# Antibody variants against E. coli L-rhamnose mutarotase

The target is L-rhamnose mutarotase from Escherichia coli: MIRKAFVMQVNPDAHEEYQRRHNPIWPELEAVLKSHGAHNYAIYLDKARNLLFAMVEIESEERWNAVASTDVCQRWWKYMTDVMPANPDNSPVSSELQEVFYLP

The starting antibody Fv, numbered sequentially along each chain: VH: EVQLVESGGGLVQPGRSLRLSCTASGFSVNMSDMDWVRQAPGKGLEWVAEIKNKLELGHTEYAESVKGRFTISRDDSKSIVYLQMNSLRTEDTALYYCTRGFTIFLPGYSLYGMDVWGKGTTVTVSS VL: DIQMTQSPSSVSASVGDRVTITCRASQSINSVLNWYQQKPGKAPKLLIYKASKLNSGVPSRFSGSGSGTDFTLTISSLQPEDFASYFCQQGYDYPLTFGGGTKVEME

Here is the predicted structure of the unmutated complex.
């Protein structure tokens, strides 16, 4: 398993809506994530700084990267653009984090 | 509506300084990368500088031609990006555009670009 | 630095023509190429990102292709509002660099 961590932003006035949209995420999106080998996907909110910290375990880089090309992910990204900063392809503005400690 | 409005251009002598301002509306400047791109009269586009969004801690990048002379910065409370231009040279004469940058992360590399442009402010460096 | 060579420097064309513009990178940039449109007296606009993806609101007559070092912008049927200058830009590595531009003008 490969561990990925990244940070994103959420709009200051959209904290509750962001949480609502993920509880639950779309069943079709859940299916796509699981079928592409994603496990233990969690997102934490720093309310004071409007930051979202995400962690996920993936079976392969190739399958994880393929999620972005699915119609479901593209629709989800578009749906999320009014609650968080996004790039021209609607992907969230993000930054990868370096793992500095892991205890299995 | 996302908008960028530049100001602070003018006519200056070589060796002098100017500070350009870019006022952003419709988004927070620290949530996006912000760039300056210039266009000399009758010429193409030249990227000048970038300040990264707060996820990248506001790290900066510069074109070699301006490194050490120009400083990009931002004031989040005013939603303004600045370009401090010191030791100006005649070859710095251009229309200066403020842009909103973006970074798409891809496997093994990143894609950098600019998706919103202001109208520009003219800097003329002449003796 | 990654140099971007764009050709032709200008093209004369009529409404309805198919126009092809090319851009070559001095080293592989994978698909990390953007295209911008600049109408006379106006600021550039993002037209295409990631070699082939149309930015929001861009008409489908525009298309982009290529990877590695060779890239193409195509306008399938030129419209009056398409007379402009077009710039490619590599977004692969700093410093970000643009091609020299292609002016598409009315015949």

However plausible they look, all structures and binding effects here are computed, not measured.

## 1. VH S28I

VH S28, in CDR-H1, has no steady contact with the target. The swap to isoleucine is favored by the calculation over the starting design, and this candidate becomes the reference. I28 rests against target P12, so the gain probably comes from covering the nonpolar proline ring.

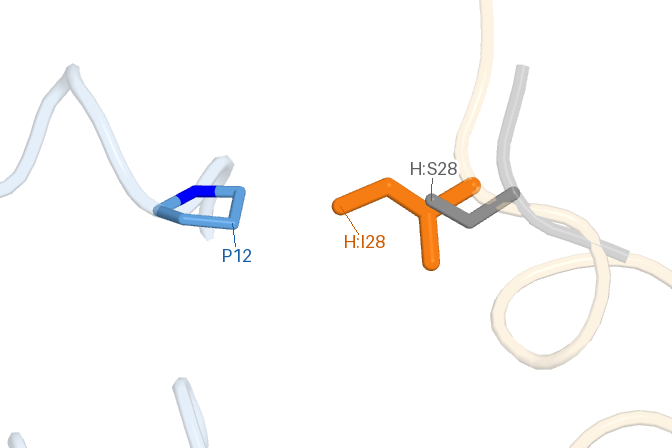
VH S28I beside target P12, with the old side chain gray, the new one orange and the target blue. The close-ups each come from a single predicted structure, whose polar contacts are dashed; a bond that most other predictions lack is treated as absent in the text.

## 2. VH I104H

In CDR-H3, VH I104 lies against target N87 and D89. With histidine here, predicted binding is greatly reduced, and I104 stays. The complex cannot be modelled reliably, leaving no new contacts to inspect. Possibly a flat, polar ring fits this target loop less well than a branched aliphatic chain.

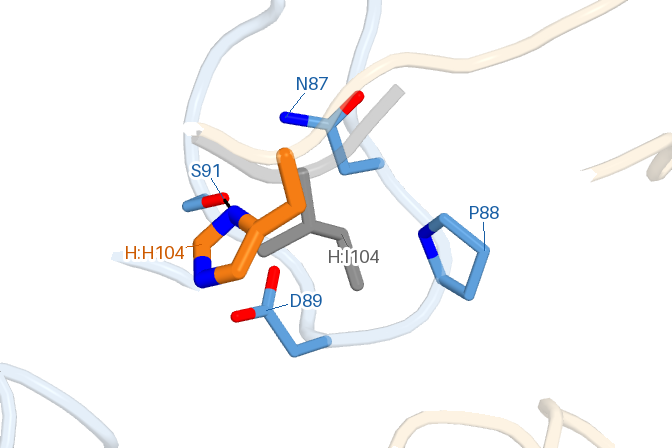
VH I104H with target N87, P88, D89 and S91.

## 3. VH N53T

VH N53, in CDR-H2, only grazes target Q9 and V93. The threonine candidate ranks lower and is dropped. T53 brushes Q9 alone, while VH K54 trades target Q9 for L51 and VH M31 reaches target V10. Asparagine may matter more for shaping its own loop than for touching the target.

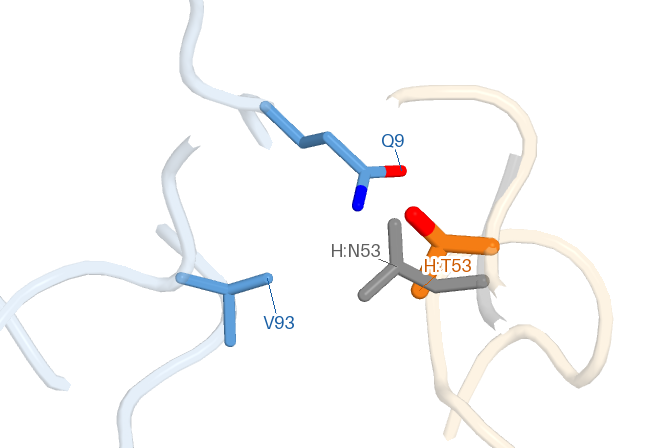
VH N53T with target Q9 and V93.

## 4. VH L55H

VH L55, in CDR-H2, nestles between target strand residues V7, M8 and Q9 and loop residues V93 and S94. Histidine is predicted to destabilize the complex severely, so the reference stands.

H55 touches only target V7 and L97, and the antibody shifts. VH I28 moves from target P12 to Q9 and N50, and VH M31 loses both its backbone hydrogen bond to target Q9 and its contact with P85. Leucine's nonpolar, branched shape probably seats the antibody in a way the ring cannot.

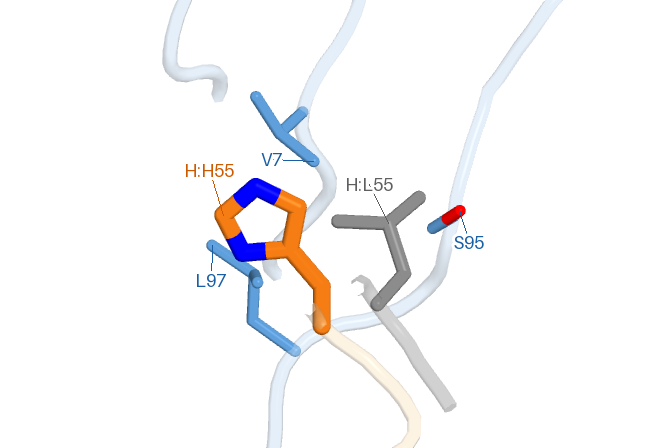
VH L55H with target V7, S95 and L97, the old binder laid onto the new pose.

## 5. VH S32Y

VH S32, in CDR-H1, makes no consistent target contact. Tyrosine is strongly favored by the calculation and joins I28 in the reference. Y32 lies against target P85. Aromatic rings pair well with proline, and this one likely spans a gap that serine is too short to cross.

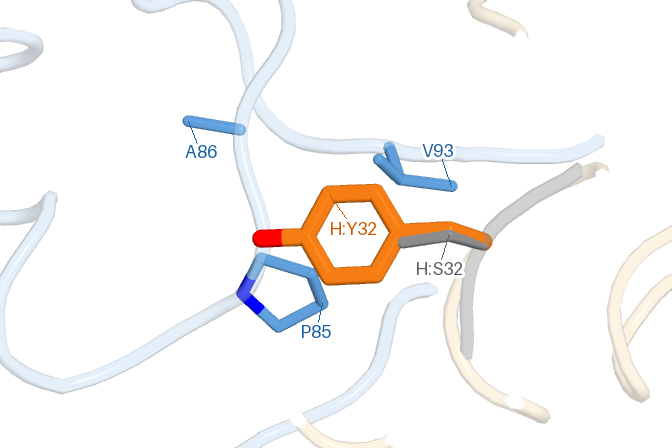
VH S32Y with target P85, A86 and V93.

## 6. VH T103K

The backbone of VH T103, in CDR-H3, forms a hydrogen bond with target N87. Lysine is predicted to be neutral and is not adopted. The bond survives, presumably because it needs no particular side chain. VH Y32 also gains a hydrogen bond to the backbone of target A86, without evident benefit.

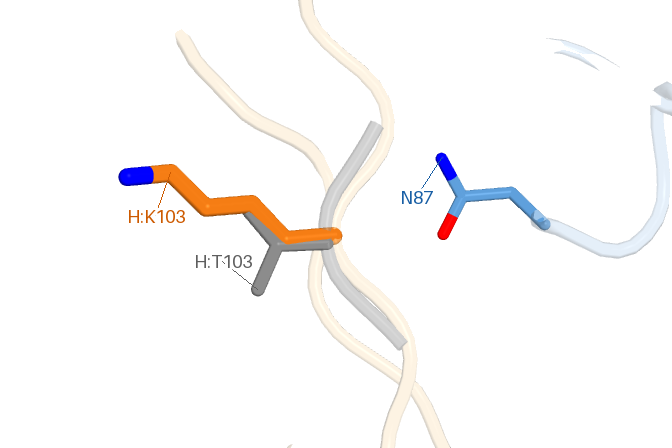
VH T103K with target N87.

## 7. VL Y49H

The framework residue VL Y49 leans on target P88 and D89. Predicted binding is reduced with histidine, so tyrosine remains. H49 touches the same pair, while VH M31 gains target P12 and VH F105 moves from target S94 to E96. These contacts do not clearly explain the loss, though the smaller ring may cover P88 less well.

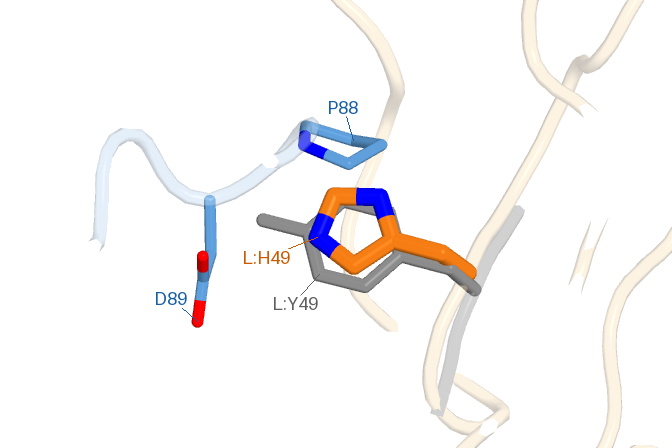
VL Y49H with target P88 and D89.

## 8. VH N53L

This swap puts leucine in place of VH N53, which skims target Q9 and V93. The candidate ranks far lower and is set aside.

L53 keeps both faint contacts, but its neighbors suffer. VH K54 loses target Q9 and its hydrogen bond to the backbone of target R49, and VH L55 loses target M8. New contacts in CDR-H1 and CDR-H3 do not compensate. As with threonine, removing the polar amide seems to disturb CDR-H2.

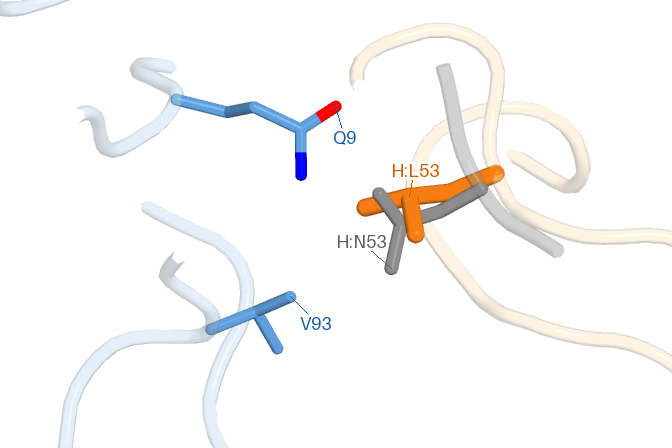
VH N53L with target Q9 and V93.

## 9. VH M31F

VH M31, in CDR-H1, touches target Q9 and P85, and its backbone hydrogen-bonds to Q9. Phenylalanine is disfavored by the calculation and is not kept. F31 preserves these contacts and adds target V10, but VH K54 loses target Q9 and VH F105 loses target S94. Accommodating the rigid ring may loosen the fit elsewhere.

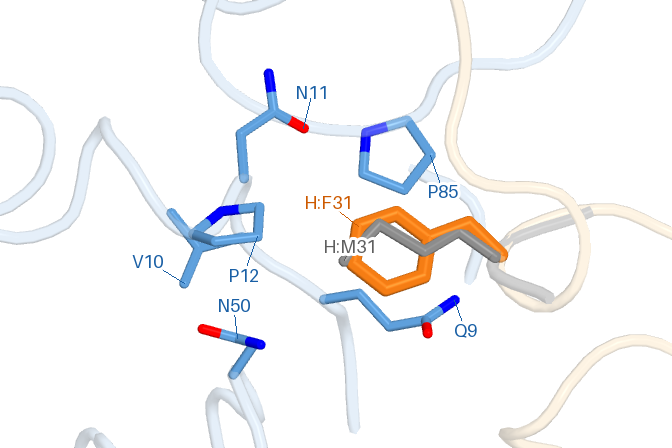
VH M31F with target residues including Q9, V10 and P85.

## 10. VH M31E

Glutamate now replaces VH M31 beside target Q9 and P85. Predicted binding is essentially unchanged, and the reference keeps methionine. E31 retains both contacts and the backbone hydrogen bond, although VL L46 loses target P88. Taken with the phenylalanine result, this suggests that a flexible, unbranched shape matters more here than charge.

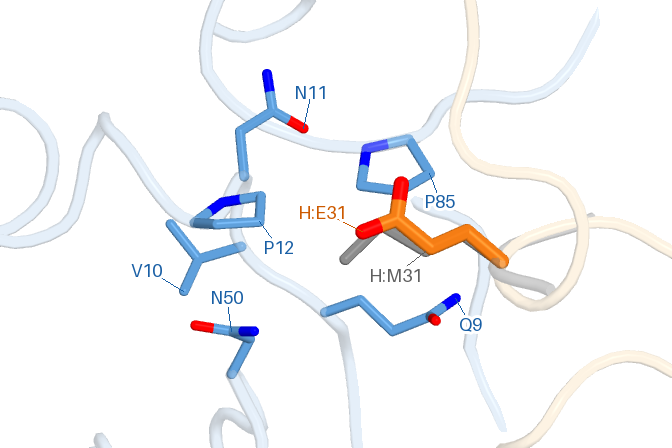
VH M31E with target residues including Q9 and P85.

## 11. VH V29I

VH V29, in CDR-H1, has no lasting contact with the target. The isoleucine candidate ranks about level with the reference, which keeps valine. I29 also finds no partner, so its extra carbon probably adds nothing to the interface. VH K54 loses target Q9 at no apparent cost.

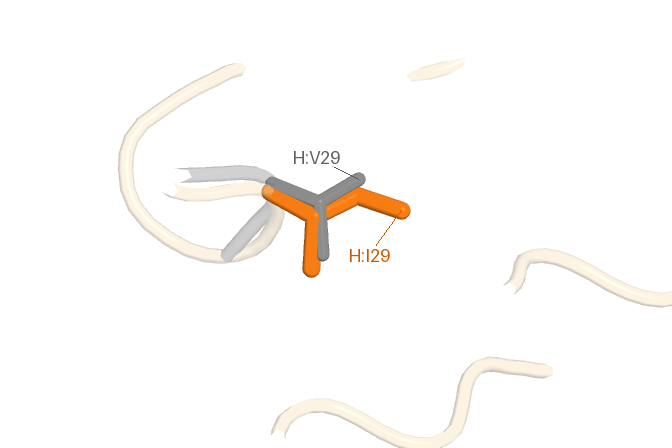
VH V29I, with no target residue close enough to draw.

## 12. VH E56Y

VH E56, in CDR-H2, hydrogen-bonds to target S95. Tyrosine is predicted to be deleterious, and glutamate stays. Y56 rests on S95 and bonds instead to the backbone of target S94. That exchange likely fails to repay the loss of a charged carboxylate as the serine's partner.

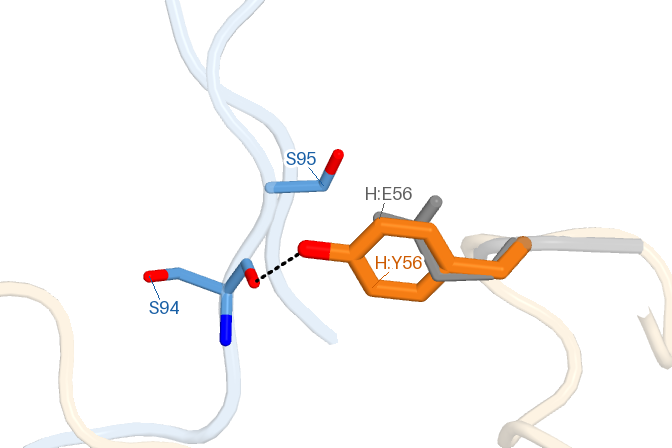
VH E56Y with target S94 and S95.

## 13. VH L55F

In the current reference, VH L55 contacts target V7, M8, Q9, V93, S94 and S95. Phenylalanine is predicted to destabilize the complex and is discarded.

F55 reaches only target V7 and L51, and the antibody shifts. VH M31 and Y32 both leave target P85, and M31 loses its hydrogen bond to target Q9 as it moves onto V7 and M8. Since a nonpolar ring also displaces the antibody, this site appears to select for shape as well as hydrophobicity.

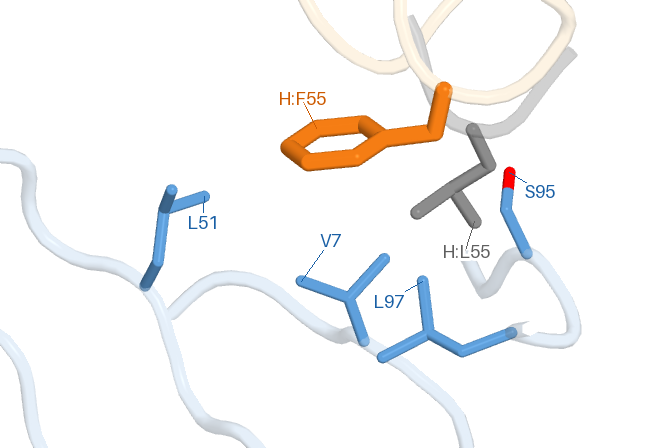
VH L55F with target V7, L51, S95 and L97, the old binder laid onto the new pose.

## 14. VH F105H

VH F105, in CDR-H3, sits against target S94 and S95. With histidine, predicted binding is improved, and the swap enters the reference alongside I28 and Y32. H105 hydrogen-bonds to the backbone of target S94. A ring with polar nitrogens probably suits these serines better than a plain hydrocarbon ring.

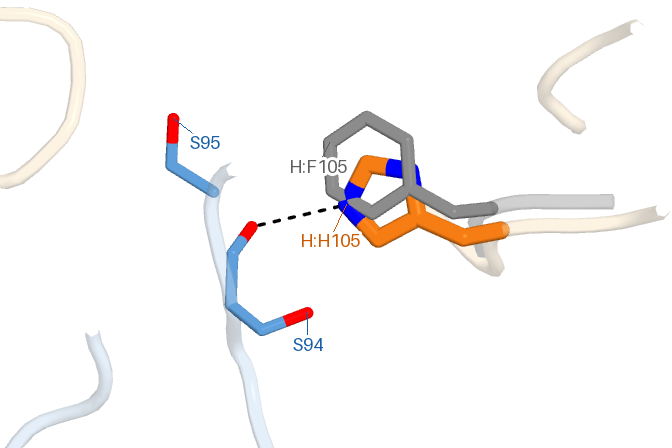
VH F105H with target S94 and S95.

## 15. VH N53I

Isoleucine replaces VH N53, still in glancing contact with target Q9 and V93. The swap is strongly disfavored by the calculation, and asparagine stays.

I53 grazes only Q9. VH K54 loses its bond to the backbone of target R49, and VH L55 gives up target M8 and V93 while gaining L51. Threonine, leucine and isoleucine all disturb neighboring contacts, which supports a structural role for asparagine, with the larger nonpolar replacements costing most.

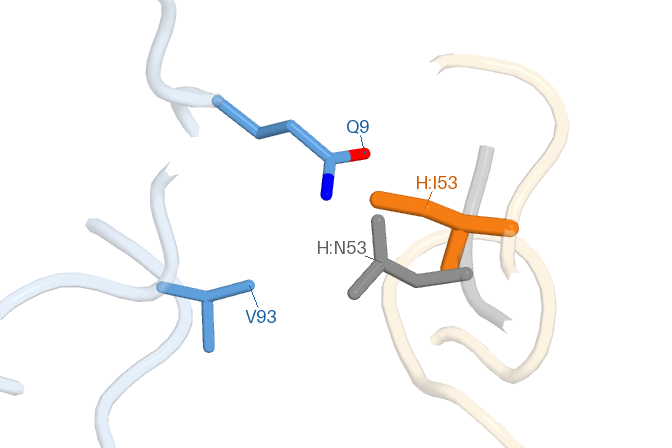
VH N53I with target Q9 and V93.

## 16. VH L55F with H105 present

Phenylalanine again replaces VH L55, which still bridges target V7 to Q9 and V93 to S95. The candidate ranks lower, leaving the reference intact. F55 once more touches only target V7 and L51. VH M31 loses target P85 and its bond to Q9, and VH K54 loses its bond to target R49. The apparent shape mismatch persists in this background.

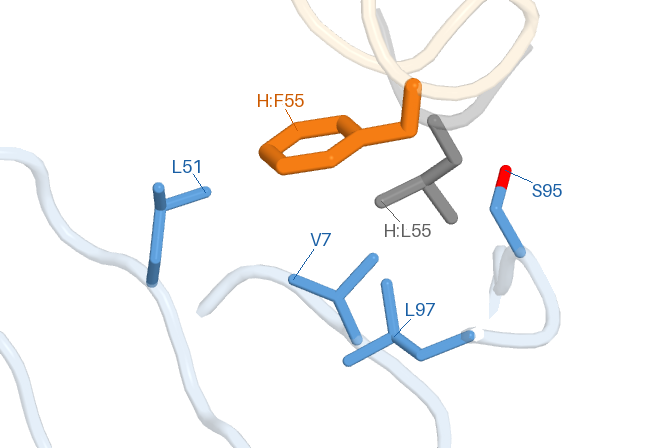
VH L55F with target V7, L51, S95 and L97, the old binder superimposed on the new pose.

## 17. VH P107R

VH P107, in CDR-H3, touches N65 on a target helix. Arginine is predicted to be neutral, and proline is retained. R107 keeps that contact but forms no steady salt bridge, which may be why the added charge brings no benefit.

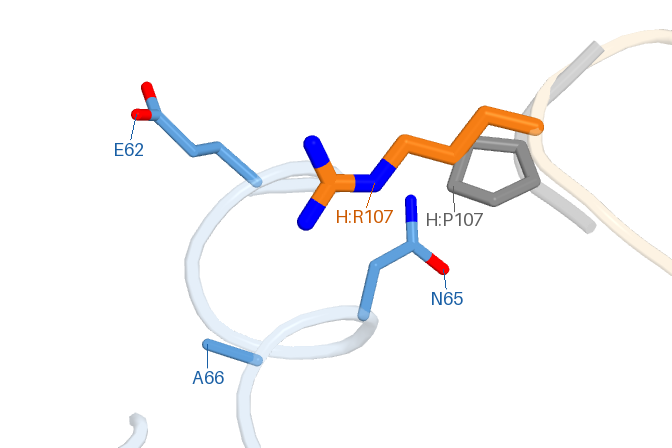
VH P107R with target E62, N65 and A66.

## 18. VH Y32T

VH Y32, which lies against target P85, is swapped for threonine. Predicted binding is reduced, so tyrosine stays. Like the original serine, T32 has no steady target contact. VH K54 also loses its bond to target R49, and VH D115 and VL L46 both leave target P88. A hydroxyl on a short side chain seems unable to replace the ring's reach.

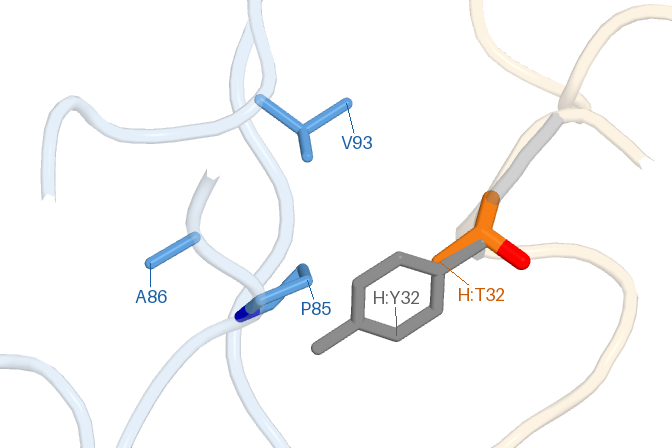
VH Y32T with target P85, A86 and V93.

## What the predictions favor

The best design is candidate 14, carrying VH S28I, S32Y and F105H. It ranks far higher than the start, and its interface is modelled with confidence.

Its sequence: VH: EVQLVESGGGLVQPGRSLRLSCTASGFIVNMYDMDWVRQAPGKGLEWVAEIKNKLELGHTEYAESVKGRFTISRDDSKSIVYLQMNSLRTEDTALYYCTRGFTIHLPGYSLYGMDVWGKGTTVTVSS VL: DIQMTQSPSSVSASVGDRVTITCRASQSINSVLNWYQQKPGKAPKLLIYKASKLNSGVPSRFSGSGSGTDFTLTISSLQPEDFASYFCQQGYDYPLTFGGGTKVEME

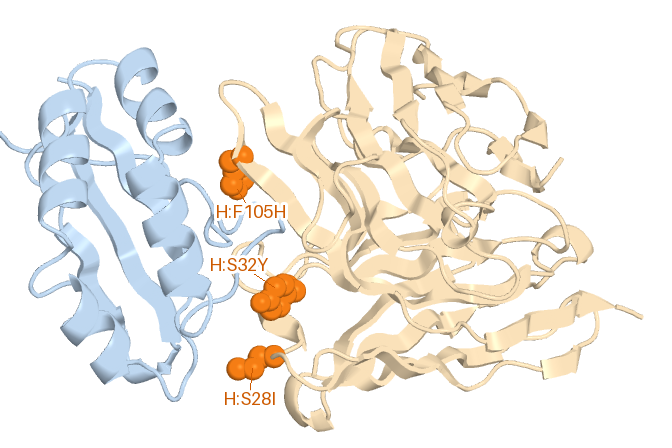
The final complex, with the target pale blue, the binder pale orange and side chains that differ from the start as orange spheres.

The predictions favor covering the target's loop prolines with nonpolar or aromatic surface: VH I28 on P12, VH Y32 on P85, and VH F102, VL L46 and VL Y49 around P88. They also favor branched aliphatic residues at two apparent anchors, VH L55 between the target's V7 strand and V93 loop, and VH I104 against target N87 and D89.

Target S94 and S95 are best served by polar partners, VH H105 and E56. VH N53 is worth keeping despite its faint contacts. VH position 31 suits a flexible chain, while VH 29, 103 and 107 each tolerate the one replacement tried, without gain.

The swaps to avoid, by these predictions, are rings at VH 55, histidine at VH 104 or VL 49, and threonine or large aliphatic residues at VH 53. Phenylalanine at VH 31, tyrosine at VH 56 and short side chains at VH 32 are also disfavored.